Biochemist: The target is a bacterial ParB N-terminal domain-containing protein, with this sequence: MTKKFRVNKNFSPCTSGDEDEVYRNGIFEFNITKMIEYIRKNSANIRPEVVAVEDFCKEFSSIDEAYMDKVDVSQPVIIAEIAPGRYNLIDGNHRMEKARRMGLVSLMAYKMDVEQHMQFLTDKRGYVAYIEYWNSKLR

The starting nanobody, numbered sequentially along its chain, is: DVQLVESGGGVVQPGGSLRLSCVASGYTDGILEMGWYRQAPGKEREKVAHITYELGAKYADSAKGRFTISRDESKNTVYLQMNSLRPEDTAAYYCRAFHYRPGRLYWGQGTLVTVSS

Predicted starting complex, target first:
Amino acid sequence: MTKKFRVNKNFSPCTSGDEDEVYRNGIFEFNITKMIEYIRKNSANIRPEVVAVEDFCKEFSSIDEAYMDKVDVSQPVIIAEIAPGRYNLIDGNHRMEKARRMGLVSLMAYKMDVEQHMQFLTDKRGYVAYIEYWNSKLR
Amino acid sequence: DVQLVESGGGVVQPGGSLRLSCVASGYTDGILEMGWYRQAPGKEREKVAHITYELGAKYADSAKGRFTISRDESKNTVYLQMNSLRPEDTAAYYCRAFHYRPGRLYWGQGTLVTVSS
Repeated sequence: MTKKFRVNKNFSPCTSGDEDEVYRNGIFEFNITKMIEYIRKNSANIRPEVVAVEDFCKEFSSIDEAYMDKVDVSQPVIIAEIAPGRYNLIDGNHRMEKARRMGLVSLMAYKMDVEQHMQFLTDKRGYVAYIEYWNSKLR
Repeated sequence: DVQLVESGGGVVQPGGSLRLSCVASGYTDGILEMGWYRQAPGKEREKVAHITYELGAKYADSAKGRFTISRDESKNTVYLQMNSLRPEDTAAYYCRAFHYRPGRLYWGQGTLVTVSS
């Protein structure tokens, strides 16, 4: 069920603490730390699903080669519904890259729909832009 | 705690057929994919075919049209039917499984396939 969203004038951006990790790419900034906490608190209702590595595999410019040995592919990645029916990798670049290097064809992922992940946007301007972006992709 | 045991290798003439089997035992709930790999003497190990619960089967170019991977879910057994065998198919064939918990690859010890006239 795909729906158009209206900007909530009372949207409260997800506050980021000094130790919080964020995902930033263009207008999209999500608090990953709070998203993971949300997933953990809702583990009965948010179950990981199988996803194809090739659907999310790309050249990652942020890969830290020294860290790769410590990457744990058993931890599900996070994908988010950025446009209707289209999911982007929000967290787990190193895990997805390690999976690709290991020759894996599948991993486990938490799939966050738009209503679940939108609350973790960290600023109001990004939130407004995201709503406009989402509505522009309906159809 | 996943154990993989291959069987079905042997010596066959060119044009012949073999069926390899791989039985997974132990903690098999959580295996996302199983596949067959091979390593000829002096060469790197290469994928032959894989099968996943959700995404089906895929084959390397060298295997397409000649090999078929299939699964018996009730026994956690994966098969590789190899037809029209060629001398270049001579290799040790290994079963591989990926278990998402603890995120580990498991390998069998291999079964030898020799194709010679």

Structural biologist: All structures and effects here come from computation, and none has been measured in an experiment.

Biochemist: What happens with alanine in place of the binder's Leu32, in CDR1?

Structural biologist: That is predicted to weaken binding greatly. Leu32 rests against Leu107 and Met108 on a target strand, and with alanine the nanobody has no reliable placement. A methyl group is probably too short to cover those hydrophobic side chains.

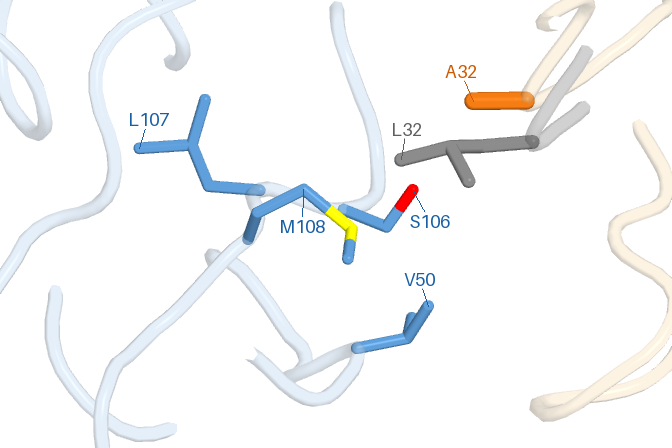
Alanine in place of Leu32 near the target's Val50, Ser106, Leu107 and Met108, with the old side chain gray, the new one orange and target residues blue. Throughout, dashed lines are the polar contacts of just the one model drawn; the text counts only contacts that most of the models share.

Biochemist: And methionine in place of Glu33 in CDR1, with arginine in place of Gly103 in CDR3?

Structural biologist: Predicted binding is much weaker. The binder's Glu33 lies against the target's Leu104 and Val105, and hydrogen-bonds to the backbone of Val105 and Ser106 and to the Ser106 side chain. The binder's Gly103 only grazes the target's Val73, Ser74 and Met102. Methionine cannot replace the carboxylate's hydrogen bonds, and arginine adds bulk and charge. The variant finds no dependable pose, and either mutation could be responsible.

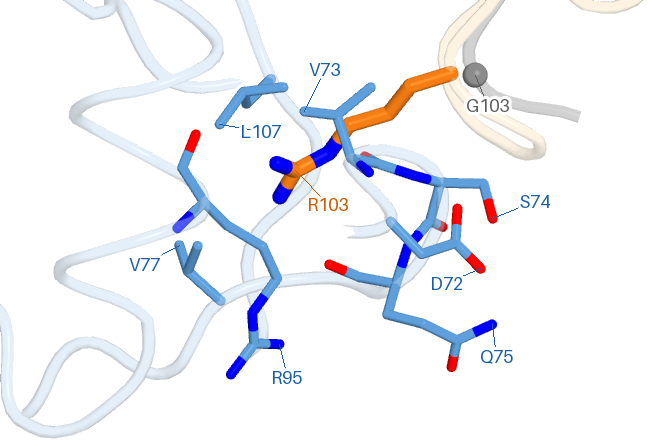
Arginine in place of Gly103, overlaid on the earlier design's pose, among target residues including Asp72, Val73, Ser74 and Gln75.

Biochemist: What about valine in place of the binder's Gly103, alone?

Structural biologist: Valine is predicted to weaken binding. Glycine's light contact with the target's Val73, Ser74 and Met102 gives way to an uncertain pose. There may be little room for a branched side chain, or CDR3 may need a backbone conformation that glycine adopts more easily.

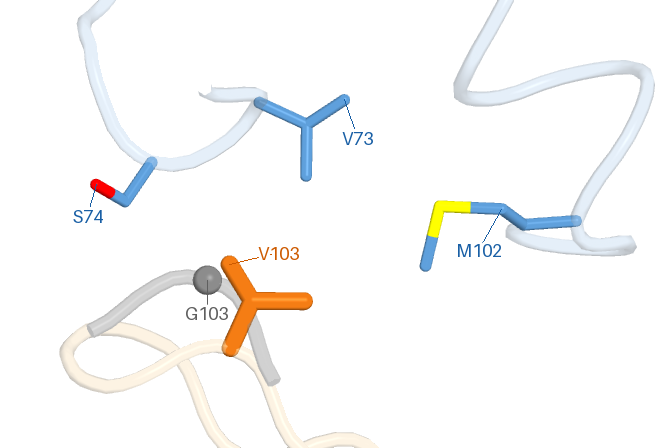
Valine in place of Gly103, with the target's Val73, Ser74 and Met102.

Biochemist: Suppose CDR3 has leucine in place of Phe98 and glutamate in place of Gly103.

Structural biologist: The pair is predicted to weaken binding sharply. Phe98 sits on a hydrophobic patch formed by the target's Val73, Leu104 and Leu107, and the variant has no convincing placement. Leucine offers that patch less surface, while glutamate brings a charge close to it. This variant cannot separate the two effects.

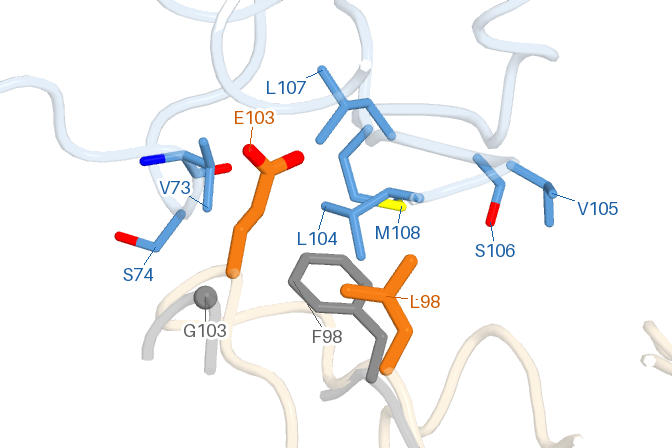
Leucine in place of Phe98 and glutamate in place of Gly103, overlaid on the earlier design's pose, near target residues including Val73, Ser74, Leu104 and Leu107.

Biochemist: How about leucine in place of Pro102 and isoleucine in place of Leu105, both in CDR3?

Structural biologist: Together they are predicted to strengthen binding, and this variant becomes the running best. Pro102 brushes the target's Asp72 and Ser74, whereas leucine brushes only Ser74. Isoleucine keeps Leu105's hydrophobic contact with the target's Met102 and Leu104. Elsewhere, the binder's Leu32 gains the target's Val50, and its Glu33 stops packing against Val105. The loop may settle differently without proline, or isoleucine may fit better, but neither mutation can be credited alone.

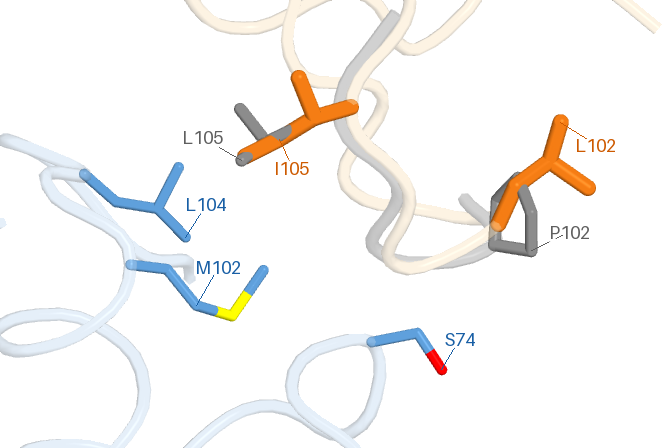
Leucine in place of Pro102 and isoleucine in place of Leu105, with the target's Ser74, Met102 and Leu104.

Biochemist: With those two carried forward, what does leucine in place of Phe98 do by itself?

Structural biologist: It is predicted to weaken binding severely. The ring's contacts with the target's Val73, Leu104 and Leu107 go, and no trustworthy pose remains. Since leucine is also hydrophobic, the patch seems to need the breadth or flat shape of the aromatic ring.

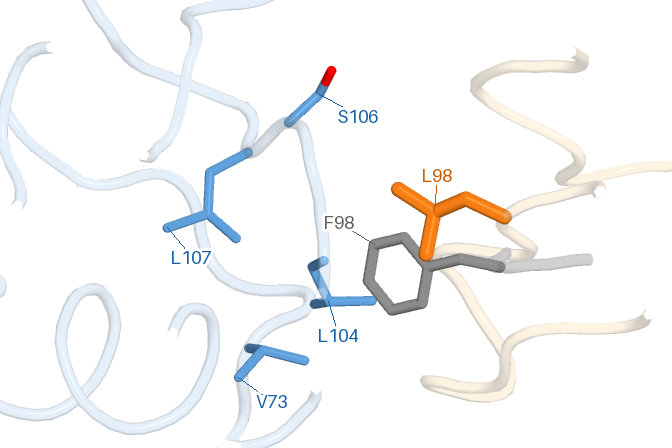
Leucine in place of Phe98, with the target's Val73, Leu104, Ser106 and Leu107.

Biochemist: And lysine in place of Tyr100, in the same loop?

Structural biologist: A large loss of binding is predicted. Tyr100 lies against the target's Met108, and with lysine the nanobody's position is unresolved. Aromatic rings pair well with methionine, and a flexible, charged chain is probably a poor substitute.

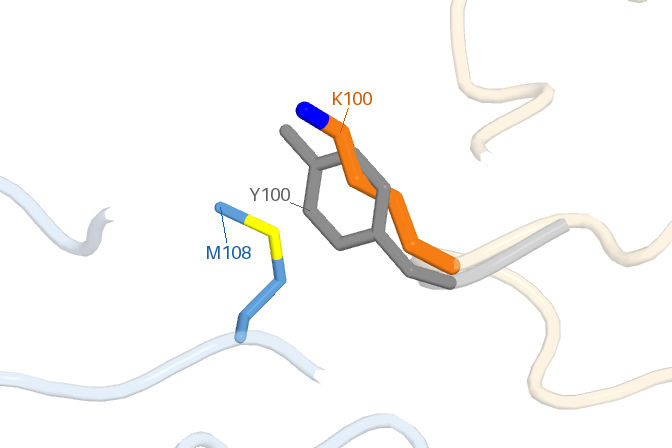
Lysine in place of Tyr100, with the target's Met108.

Biochemist: What if the binder has arginine in place of Leu32 and methionine in place of Phe98?

Structural biologist: This combination is predicted to weaken binding greatly. In the running best, Leu32 contacts the target's Val50, Ser106, Leu107 and Met108, while Phe98 covers Val73, Leu104 and Leu107. The variant has no reliable pose. Arginine puts a charge on a mostly nonpolar surface and methionine lacks the ring, so both are plausible causes.

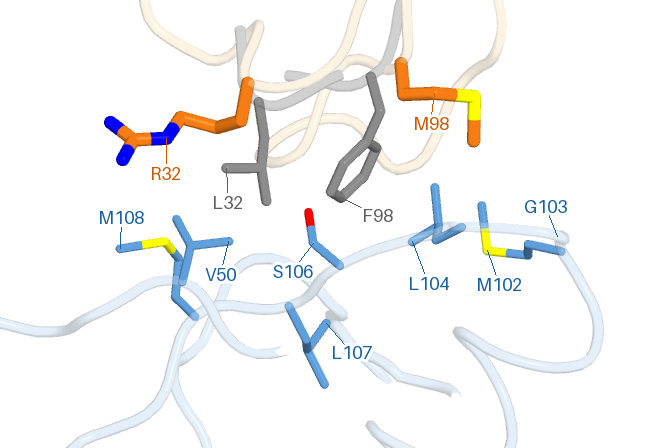
Arginine in place of Leu32 and methionine in place of Phe98, with target residues including Val50, Leu104, Leu107 and Met108.

Biochemist: Then valine in place of Leu32, with leucine in place of Arg101 in CDR3?

Structural biologist: Binding is expected to be far weaker than for the running best. Leu32 bridges the target's Val50 and the stretch from Ser106 to Met108, whereas Arg101 only skims Ser74. With both replaced, the placement is uncertain. Valine may fall short of leucine's reach, which would fit the alanine result, though losing the arginine could also matter.

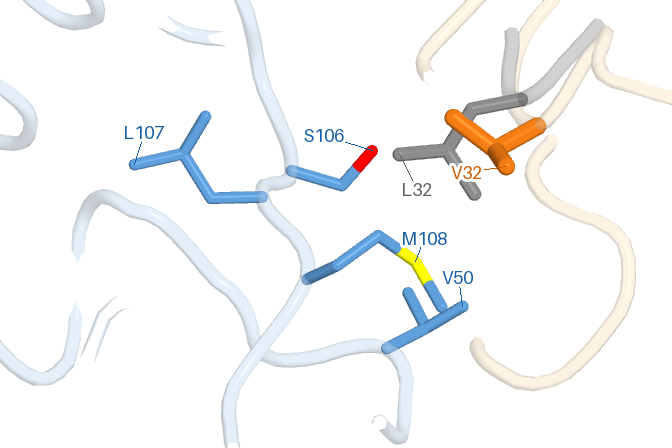
Valine in place of Leu32, with the target's Val50, Ser106, Leu107 and Met108.

Biochemist: In CDR2, what comes of glycine in place of the binder's Glu54?

Structural biologist: Glycine is predicted to strengthen binding, so it joins the running best. By this stage the glutamate makes only glancing contact with the target's Val50, and glycine does the same, so the contacts do not explain the gain. Removing a charge beside a nonpolar residue might help, as might a more flexible turn.

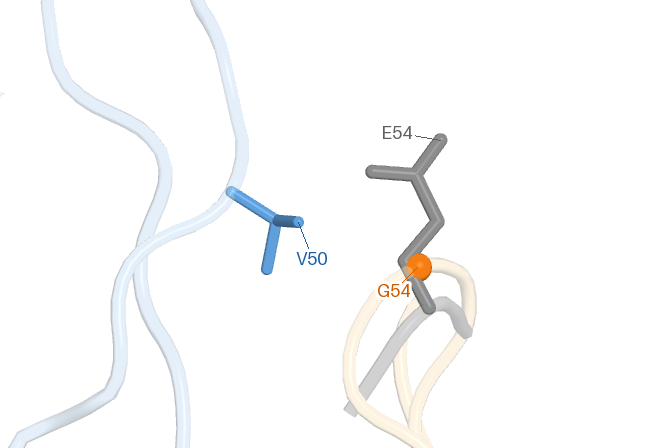
Glycine in place of Glu54, with the target's Val50.

Biochemist: And valine in place of Thr52, also in CDR2?

Structural biologist: Predicted binding strengthens, and valine is carried forward. Threonine lightly touches the target's Val50, Val105 and Ser106, while valine packs firmly against Ser106. The two are similar in shape, with a methyl replacing a hydroxyl, so a fully nonpolar side chain probably sits more comfortably against this strand.

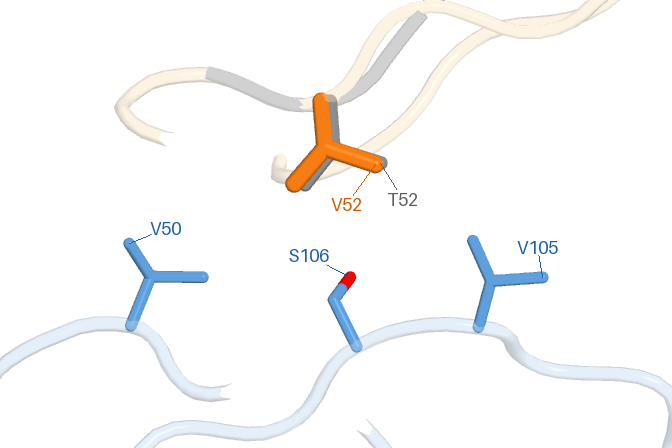
Valine in place of Thr52, with the target's Val50, Val105 and Ser106.

Biochemist: What about tryptophan in place of Tyr53 in CDR2, with phenylalanine in place of Ile105 in CDR3?

Structural biologist: These are predicted to weaken binding. Tryptophan, like tyrosine, only grazes the target's Val50, and phenylalanine keeps isoleucine's partners, Met102 and Leu104. The binder's Val52 gains Val50, but its Leu32 loses Ser106 and Leu107, and its Glu33 loses Leu104. One or both larger rings may nudge CDR1 away from the target.

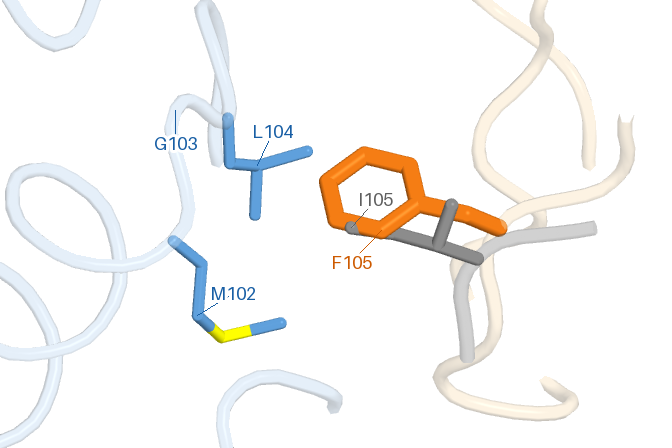
Phenylalanine in place of Ile105, with the target's Met102, Gly103 and Leu104.

Biochemist: How does serine in place of the binder's Gly103 fare?

Structural biologist: It is predicted to weaken binding. Where glycine brushes the target's Val73, Ser74 and Met102, serine hydrogen-bonds to Asp72 and the backbone of Ser74. However, the binder's Phe98 loses contact with the target's Leu107. Every variant replacing this glycine does worse, which suggests that a side chain here disturbs the fit of CDR3, at a cost these hydrogen bonds do not repay.

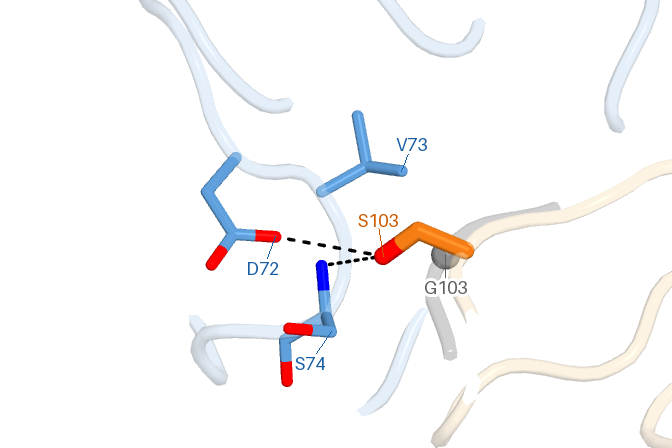
Serine in place of Gly103, with the target's Asp72, Val73 and Ser74.

Biochemist: And lysine in place of the binder's Arg101?

Structural biologist: Predicted binding is essentially unchanged, and the running best keeps arginine. Both side chains are long and positively charged, and both just skim the target's Ser74. This peripheral position apparently does not depend on arginine's guanidinium group.

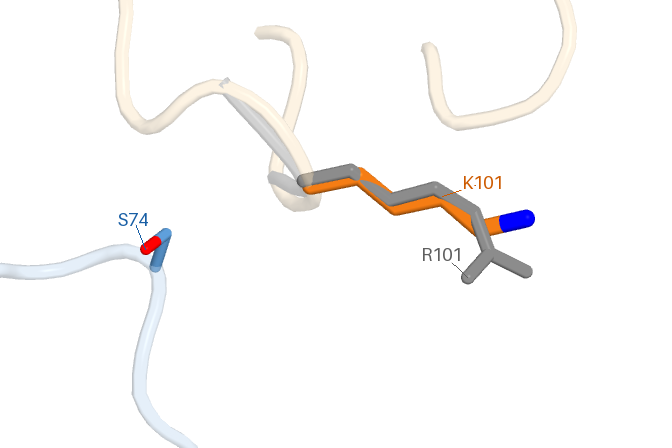
Lysine in place of Arg101, with the target's Ser74.

Biochemist: What happens when the binder has aspartate in place of Val52 and alanine in place of Phe98?

Structural biologist: That is predicted to weaken binding greatly, and the nanobody adopts a different pose. Valine's contact with the target's Ser106 is gone. Aspartate instead packs against and hydrogen-bonds to the target's Tyr133, and forms a salt bridge with Lys137. Alanine makes no lasting contact, whereas Phe98 covers Val73, Leu104 and Leu107. Losing the ring, adding the charge or both may dislodge the binder, and the new polar contacts do not appear to compensate.

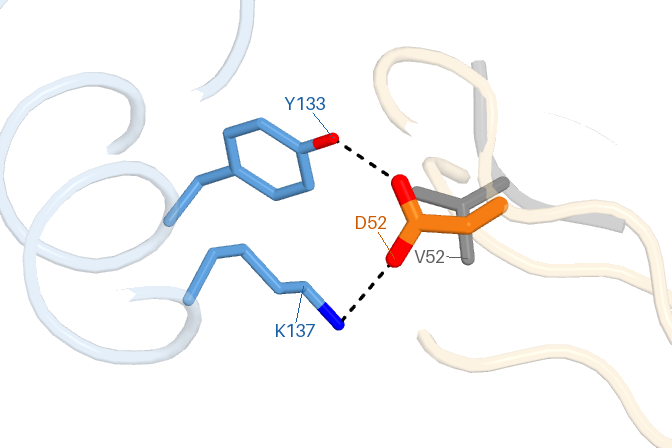
Aspartate in place of Val52, with the earlier binder overlaid on the variant's pose, beside the target's Tyr133 and Lys137.

Biochemist: Which design comes out best overall?

Structural biologist: The one carrying Val52, Gly54, Leu102 and Ile105. It is predicted to bind far more strongly than the starting nanobody, with a confidently modelled interface. Its sequence is: DVQLVESGGGVVQPGGSLRLSCVASGYTDGILEMGWYRQAPGKEREKVAHIVYGLGAKYADSAKGRFTISRDESKNTVYLQMNSLRPEDTAAYYCRAFHYRLGRIYWGQGTLVTVSS

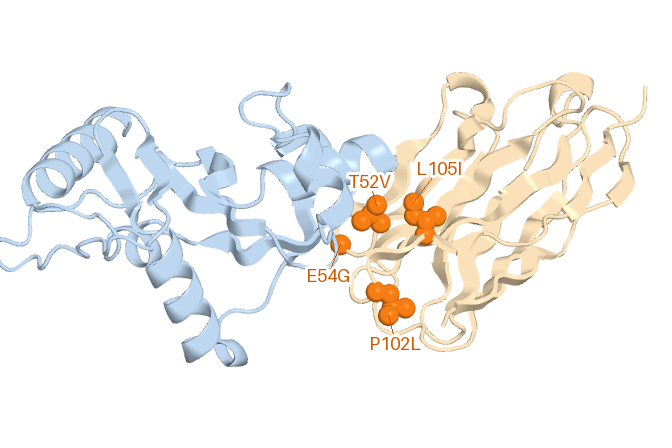
The whole final complex, with the target pale blue, the binder pale orange and the side chains that differ from the start as orange spheres.

Biochemist: So what does this target want from a binder?

Structural biologist: The predictions favor close hydrophobic cover of the target's Met102 to Met108 stretch and the neighboring Val50 and Val73. On the binder, that means leucine at 32 for Val50, Leu107 and Met108, phenylalanine at 98 for Val73, Leu104 and Leu107, and tyrosine at 100 for Met108. Valine suits position 52 against Ser106, and isoleucine at 105, introduced alongside leucine at 102, covers Met102 and Leu104.

The binder's Glu33 supplies hydrogen bonds to the target's Val105 and Ser106. Its His50 rests on Val105, Leu55 lies along Val50 to Ala52, Lys58 pairs with the target's Glu54, and Arg96 bonds to the backbone of the target's Gly103. None of these is mutated alone, so their individual importance is untested.

The predictions also favor glycine at binder positions 54 and 103, and tolerate lysine at 101. They argue against shrinking Leu32 or Phe98, putting charges on the hydrophobic contacts, enlarging 53 and 105 together, or gaining polar contacts at the expense of the central packing.